The target is an SseB family protein, or possibly one domain of it, from an unclassified Saccharopolyspora. Its site combines strand residues such as Leu32, Leu47, Val75 and Leu77, helical Arg81, Leu82, His85 and Tyr86, and loops carrying Glu35, Asp73 and Pro88.

Target sequence: MLVLAARRWQDAGGPPDPTLLLATLGRSTLHLPAEASTLLLGGREWLPVFSTRQRAADYAGAAGLAGADGTVDVVALPAKRLFEHYLPPDVGVVVDSGEQYRLVLAAAEVRDA

Starting nanobody: QVQLQESGGGLVQAGGSLRLSCAASGSSAKLIFAGWYRQAPGKQRELVAAILGNLITNYANSVKGRFTISRDNAANTVYLQMNSLKPEDTAVYYCNVDWQDPEGSIGDYWGQGTQVTVSS

The two are predicted to dock like this:
């Protein structure tokens, strides 16, 4: 569902009102590495999160977060719980970093999801 | 089933310090998502501090610079170090975890609460 909404948003040229996309994100379960950290890009912090466990695992492996045995620990949380309780107020979100239909949400936009 | 045991509350003078502990027991789920909330009488519960993983912390503005959340995975325990305490910090403090069980379900678990009272 989230991947399809992101695809429709980008295929339409990112319409001015992303209300449906943000609502879909708010209903989604997001996956991330257990040893998550933020990225500093353009002077701002961004939390990488993923629509599927496999995408989170692929990211963690590429980021050097695999354990000594090569395993990657991935955790999941409803997006609303993550955004409302754990995400610092000045941190944005990147959903599915490294994929064609990735979503980049500034901190203010995360609060609207 | 996950059980949470809070400890470390009590009565303290303004300017003092307390350290709250929240020990988790039960399933083999990981303590990746954890936080502390507080509720004063007649008020709504509010987030005090939350931790995701080892490095991502979120604090209420009223406690930034005074409170520090941390996690000890070997002890399966989350801590809240509270320094420079003020009478306004008086509340029941609750530990909360978002626990993923082996079946992949996410559970929302709360402790019984521990009273913190800061006298002037």
């Amino acid at each position: 569902m989230l991947v399809l909404a992101a695809r429709r948003w980008q295929d339409a040229g990112g319409p001015p009102d992303p209300t449906l996309l943000l609502a879909t994100l708010g209903r989604s379960t997001l996956h991330l590495p257990a040893e998550a950290s933020t990225l500093l890009l353009g002077g701002r912090e961004w939390l990488p999160v993923f629509s599927t466990r496999q995408r989170a695992a692929d990211y963690a492996g590429a980021a050097g977060l695999a354990g000594a045995d090569g395993t990657v620990d991935v955790v999941a949380l409803p997006a609303k719980r993550l955004f409302e309780h754990y995400l610092p107020p000045d941190v944005g979100v990147v959903v599915d970093s490294g994929e064609q239909y990735r979503l980049v949400l500034a901190a203010a936009e995360v609060r609207d999801a | 089933q996950v059980q949470l045991q809070e400890s470390g509350g009590g009565l303290v003078q303004a300017g003092g310090s307390l350290r709250l502990s929240c020990a988790a027991s039960g399933s083999s789920a990981k303590l990746i998502f954890a936080g502390w909330y507080r509720q004063a009488p007649g008020k709504q519960r509010e987030l005090v501090a939350a931790i995701l993983g080892n490095l991502i912390t979120n604090y209420a503005n009223s406690v930034k610079g005074r409170f520090t959340i941390s996690r000890d995975n070997a002890a399966n325990t989350v801590y809240l170090q509270m320094n420079s305490l003020k009478p306004e910090d008086t509340a029941v403090y609750y530990c909360n975890v978002d626990w993923q069980d082996p079946e992949g379900s996410i559970g929302d678990y709360w402790g019984q609460g521990t009273q913190v009272t800061v006298s002037s």

All structures and binding changes here are computed predictions, not measurements. Numbering runs sequentially along each chain, without an antibody scheme. Every swap is in the binder, and each mutant is built on and compared with the baseline, the best design so far.

## Mutant 1

Binder Ile32 touches target Ala34 and Val75, Leu52 meets target Leu32 and Tyr86, Asn96 hydrogen-bonds to target Arg81, and Ile106 covers target Ala76 through Pro78. What does I32V+L52W+N96E+I106V do?

Predicted binding is weaker. Trp52 adds target Leu47 and Leu82, and Glu96 forms a salt bridge with Arg81, but the valines lose Ala34 and Pro78. That lost packing may outweigh the gains.

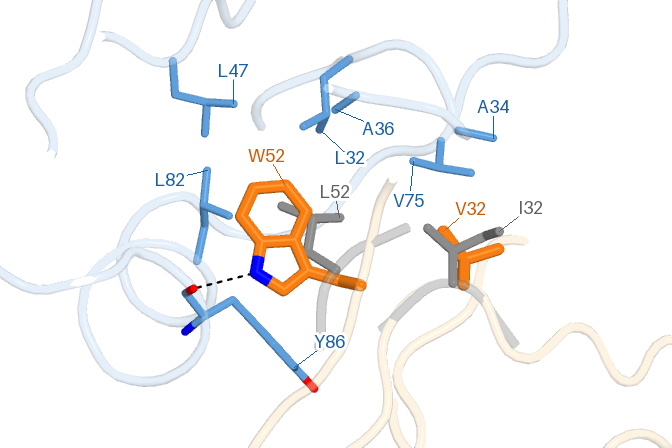
L52W and I32V near target Leu32, Val75 and Tyr86, with old side chains gray, new ones orange and target residues blue. Each close-up shows one of several predicted models, with close polar atoms joined by dashes; some don't hold up in repeat predictions, and the text doesn't count them.

## Mutant 2

Binder Ala50 and Leu52 both rest on target Tyr86, and Leu52 also on target Leu32. How does A50N+L52I fare?

It is predicted to destabilize the complex greatly, leaving no reliable pose. A polar amide or a differently branched chain may fit poorly beside Tyr86.

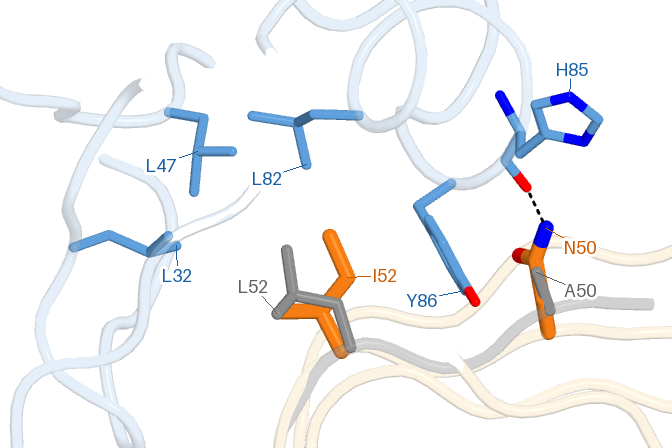
L52I and A50N beside target Leu32, His85 and Tyr86.

## Mutant 3

Binder Lys30 forms a salt bridge with target Asp73, while Leu52 lies against target Leu32 and Tyr86. What follows from K30R+L52Y?

Predicted binding is stronger, and this mutant becomes the baseline. Arg30 keeps the bridge, while Tyr52 adds target Leu47 and a hydrogen bond to the backbone of target Pro33. Binder Arg71 also pairs with target Glu35. Tyrosine plausibly suits a greasy patch edged by free backbone, though neither swap is tested alone.

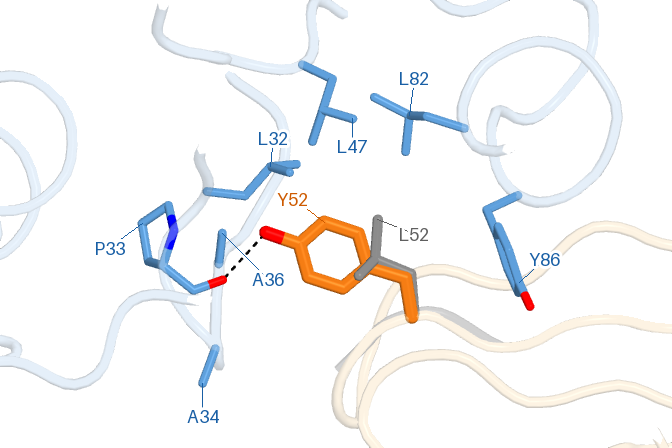
L52Y among target Leu32, Pro33, Leu47 and Tyr86.

## Mutant 4

Binder Arg30 now pairs with target Asp73, and Tyr52 contacts target Leu32, Pro33, Leu47 and Tyr86. What about R30V+Y52E?

The pair is predicted to be very harmful, and the binder's placement becomes uncertain. Likely causes are a lost positive charge and a carboxylate placed among leucines.

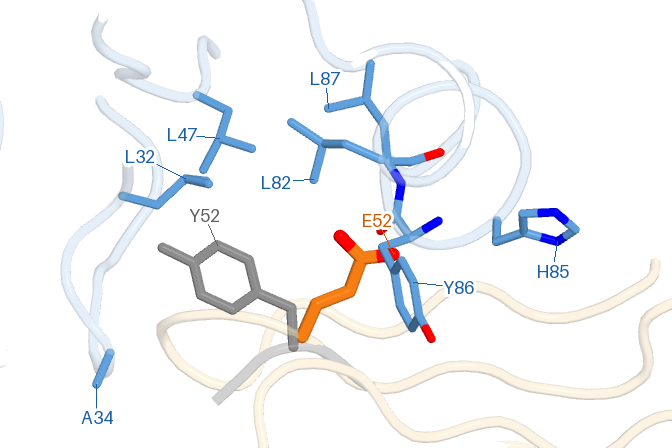
Y52E, laid onto the earlier pose, near target Leu32, Leu47 and Tyr86.

## Mutant 5

Binder Gly53 only grazes target Ala34 and Glu35, as Asp108 does target Arg81. Does G53D+D108T matter?

Predicted binding is far weaker, with no dependable structure. Asp53 may repel Glu35, and Thr108 gives up a charge that complements Arg81.

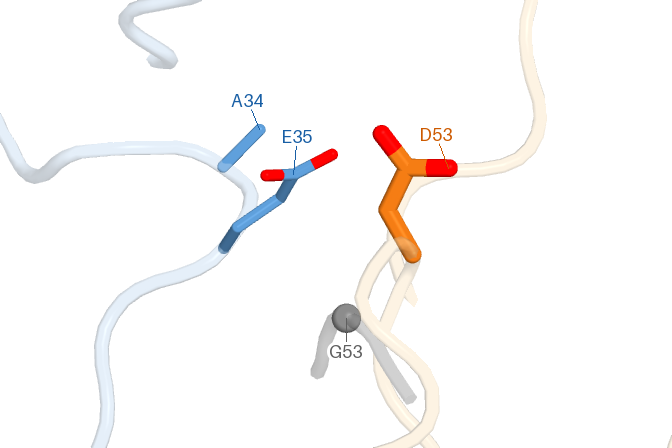
G53D beside target Ala34 and Glu35.

## Mutant 6

Binder Phe33 lies on target Val75, Leu77 and Tyr86, and Asn96 brushes that tyrosine. Arg30 still holds target Asp73, and Tyr52 the patch around target Leu32. What does R30K+F33Y+Y52H+N96F bring?

It is predicted to destabilize the complex severely, and no trustworthy pose emerges. Histidine may be too polar for that patch, but four simultaneous swaps obscure the cause.

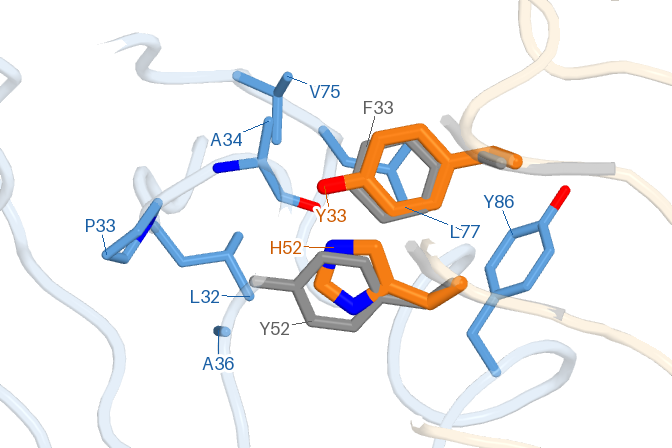
F33Y and Y52H near target Leu32, Val75, Leu77 and Tyr86.

## Mutant 7

Binder Asn54 hydrogen-bonds to target Glu35 through both backbone and side chain, while Gly107 has no steady partner. How does N54R+G107S compare?

It is predicted to be helpful, and both swaps join the baseline. Arg54 keeps only the backbone bond and Ser107 gains no lasting contact, so the contacts do not explain the gain. General attraction to the acidic loop is one possibility.

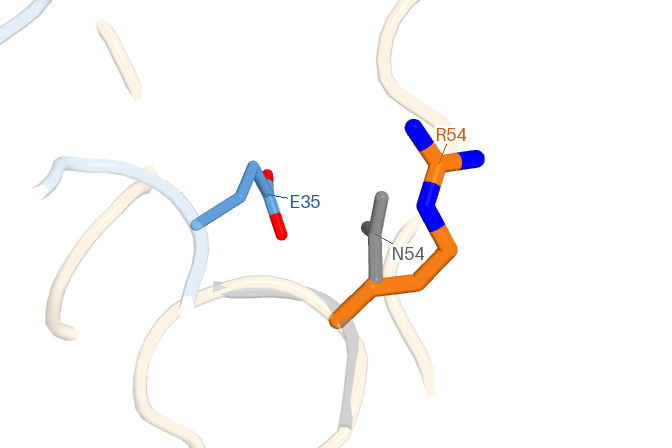
N54R beside target Glu35.

## Mutant 8

Binder Phe33 touches target Val75, Leu77 and Tyr86, and Tyr52 touches target Leu32, Pro33 and Leu47. Gly53 and Leu55 skim the target loop from Ala34 to Ser37. What happens with F33Y+Y52L+G53L+L55H?

The set is predicted to stabilize the complex and is carried forward. The pose shifts: Tyr33 meets target His85 and Tyr86, Leu52 sits on Tyr86, and Leu53 covers target Leu32, Ala34 and Val75. His55 hydrogen-bonds to target Glu35, and binder Arg54 reaches target Asp73. Leu53 may take over hydrophobic packing from its neighbors, though the credit belongs to the whole set.

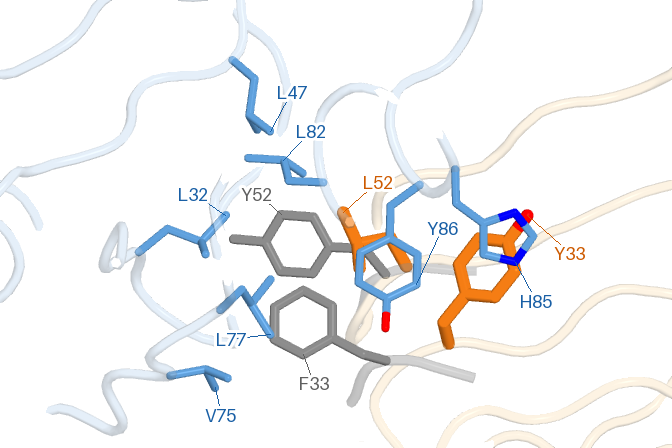
Y52L and F33Y near target Leu32, Val75, His85 and Tyr86.

## Mutant 9

Binder Arg30 pairs with target Asp73, Ile32 and Leu52 press on target Tyr86, and Gln100 bonds to the backbone of target Ala76. What comes of R30S+I32P+L52Q+Q100Y?

Predicted binding is much weaker, and the binder cannot be placed reliably. The swaps probably cost a salt bridge and hydrophobic cover for Tyr86, and proline may distort CDR1.

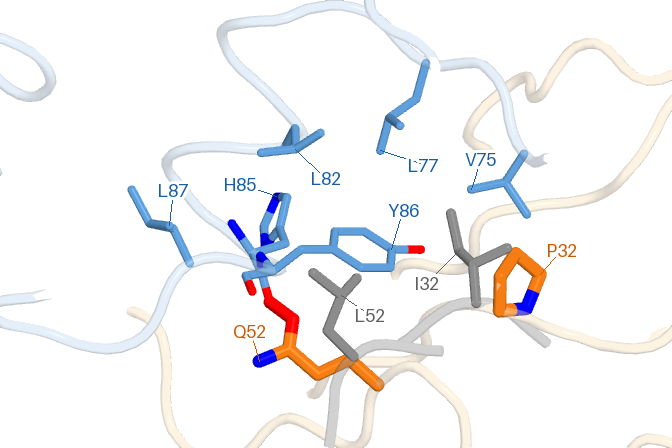
L52Q and I32P near target Val75, Leu82 and Tyr86.

## Mutant 10

Binder Leu53 covers target Leu32, Ala34 and Val75, while Ile56 meets target Leu47 and Pro88. What is the effect of L53F+I56W?

These swaps are predicted to be very harmful. Phe53 adds target Leu77, and Trp56 trades Leu47 for target Thr38, Leu87 and Val91. The contacts alone do not explain the drop, though the larger rings may strain the fit.

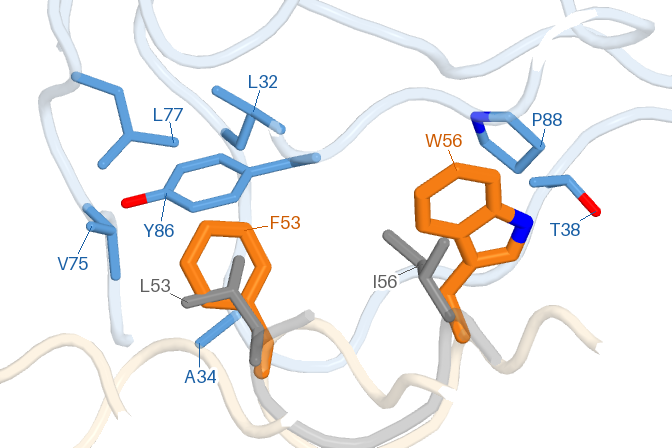
I56W and L53F near target Leu32, Thr38, Val75 and Pro88.

## Mutant 11

Binder Leu52 touches target Tyr86, and Arg54 bridges target Glu35 and Asp73. Where does L52E+R54N lead?

Predicted binding is far weaker, with no settled pose. Earlier baselines carry Asn54, so suspicion falls mainly on burying a charge at position 52, as in mutant 4.

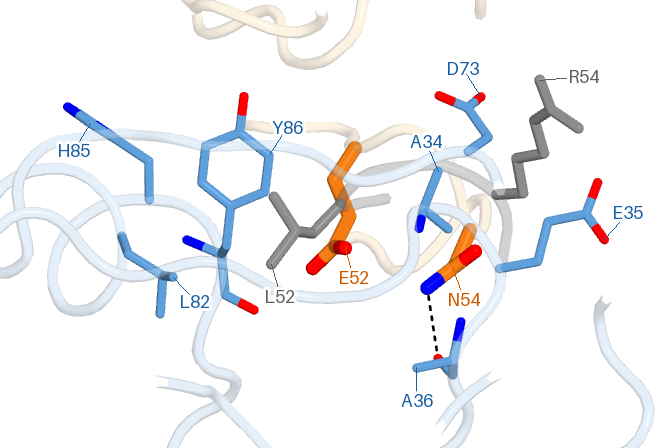
R54N and L52E near target Glu35, Asp73 and Tyr86.

## Mutant 12

Binder Tyr33 lies against target His85 and Tyr86, and Leu53 against target Leu32, Ala34 and Val75. How does Y33H+L53E do?

It is predicted to destabilize the complex sharply, leaving the arrangement unresolved. Glu53 would face nonpolar residues close to target Glu35, a likely mismatch that echoes mutant 5, although His33 may contribute.

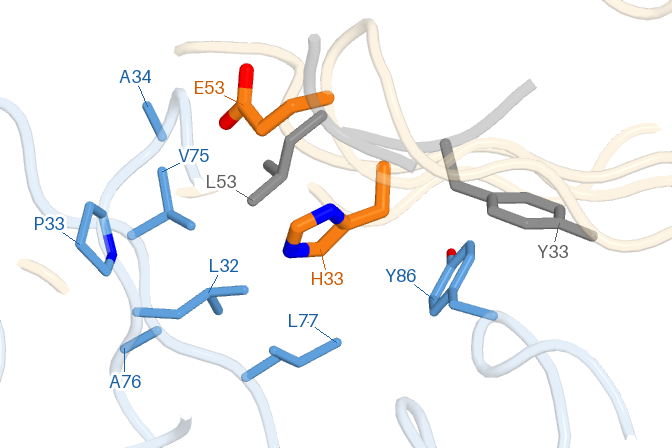
L53E and Y33H near target Leu32, Ala34, Val75 and Tyr86.

## Mutant 13

With binder Leu52 on target Tyr86 and Arg54 paired to target Glu35 and Asp73, what does L52F+R54P change?

It is predicted to be harmless but no real gain, so the baseline stays. Phe52 adds target Leu32, Leu77 and Leu82, while Pro54 loses both salt bridges. Better packing may offset the lost charge.

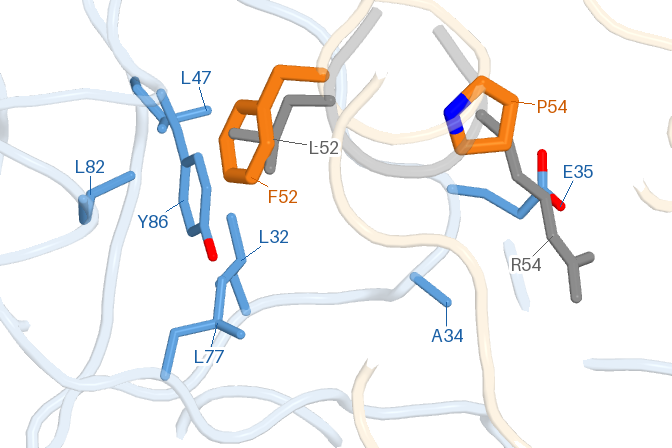
L52F and R54P near target Leu32, Glu35, Leu82 and Tyr86.

## Mutant 14

Binder Ser28 has no steady contact, Leu52 touches target Tyr86, and Arg30 and Arg54 share target Asp73, with Arg54 also holding target Glu35. What results from S28D+R30I+L52F+R54G?

Predicted binding is weaker. Phe52 packs as before, but neither Ile30 nor Gly54 engages the acids, and binder Leu53 loses target Val75. Comparison with mutant 13 suggests that removing both arginines, while adding an acid, costs more than the ring repays.

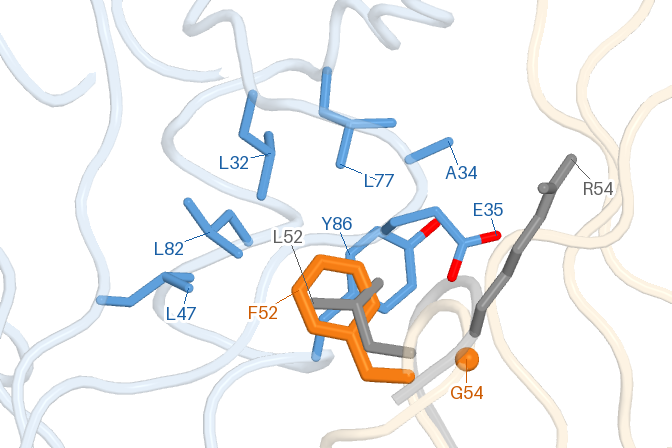
L52F and R54G near target Leu32, Ala34, Glu35 and Tyr86.

## Mutant 15

Binder Ala29 has no regular partner, Leu52 meets target Tyr86, His55 hydrogen-bonds to target Glu35, and Asp108 brushes target Arg81. How does A29G+L52F+H55R+D108S turn out?

Predicted binding is about the same, and the swaps are not kept. Phe52 again reaches the target leucines and Arg55 forms a salt bridge with Glu35, but binder Ile106 loses target Pro78. These changes may cancel.

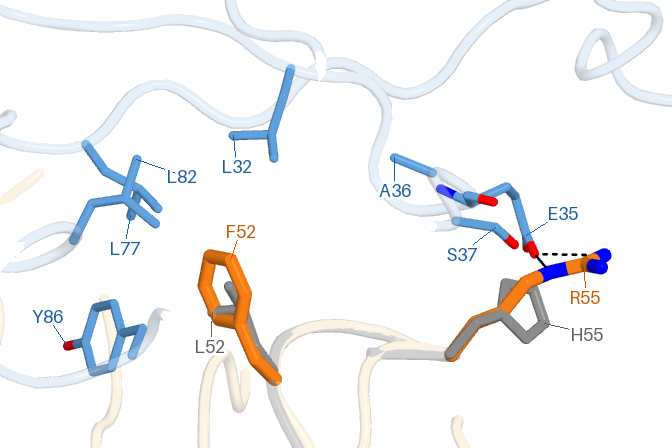
L52F and H55R near target Leu32, Glu35 and Tyr86.

## Mutant 16

Binder Asp98 pairs with target Arg81 and hydrogen-bonds to target Tyr86, while Ile106 rests on target Pro78 and Arg81. What does D98S+I106M do?

The pair is predicted to be neutral, leaving the baseline in place. Ser98 keeps the hydrogen bond and Met106 adds contact with Tyr86. Binder Asp108 picks up the Arg81 salt bridge, which probably compensates.

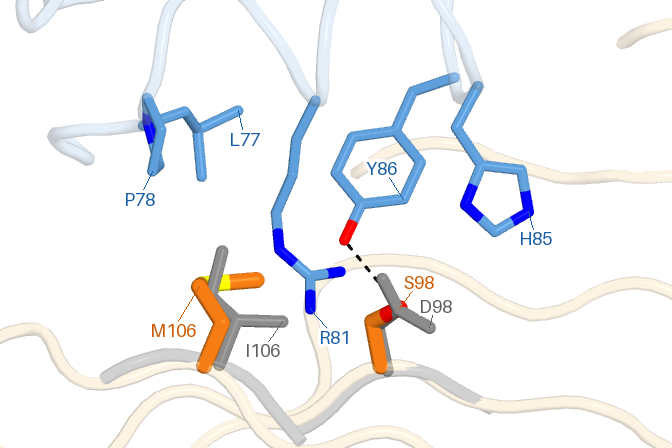
I106M and D98S near target Pro78, Arg81 and Tyr86.

## The resulting design

Mutant 8 is the best overall, with predicted binding far stronger than at the start and a confidently modelled interface. It carries K30R+F33Y+G53L+N54R+L55H+G107S, with position 52 back at leucine.

Final sequence: QVQLQESGGGLVQAGGSLRLSCAASGSSARLIYAGWYRQAPGKQRELVAAILLRHITNYANSVKGRFTISRDNAANTVYLQMNSLKPEDTAVYYCNVDWQDPEGSISDYWGQGTQVTVSS

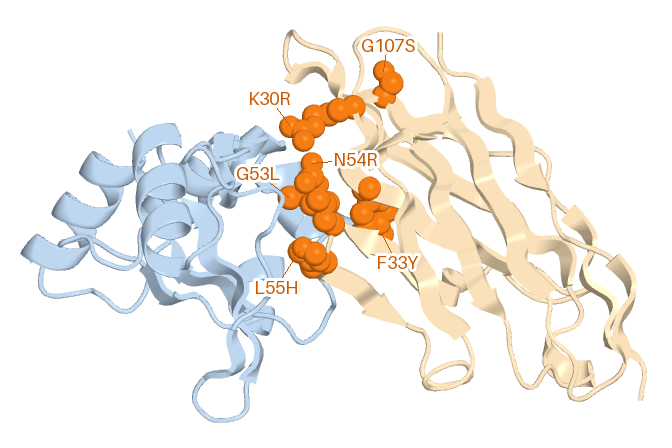
The final complex, with the target pale blue, the binder pale orange and side chains that differ from the start as orange spheres.

## What this target wants

Because swaps always come in groups, preferences at single positions are inferences. The predictions favor a hydrophobic center on the binder: an aromatic ring at 33 against target Tyr86, leucine, phenylalanine or, in the earlier pose, tyrosine at 52, leucine at 53 over target Leu32 and Val75, and isoleucine at 56 by target Pro88.

Around that center, they favor basic or hydrogen-bonding side chains at 30, 54 and 55, facing target Glu35 and Asp73, and an acid at 98 or 108 for target Arg81. They argue against acids at 52 or 53, glutamine or histidine at 52, bulky rings at 53 and 56 together, and losing both Arg30 and Arg54.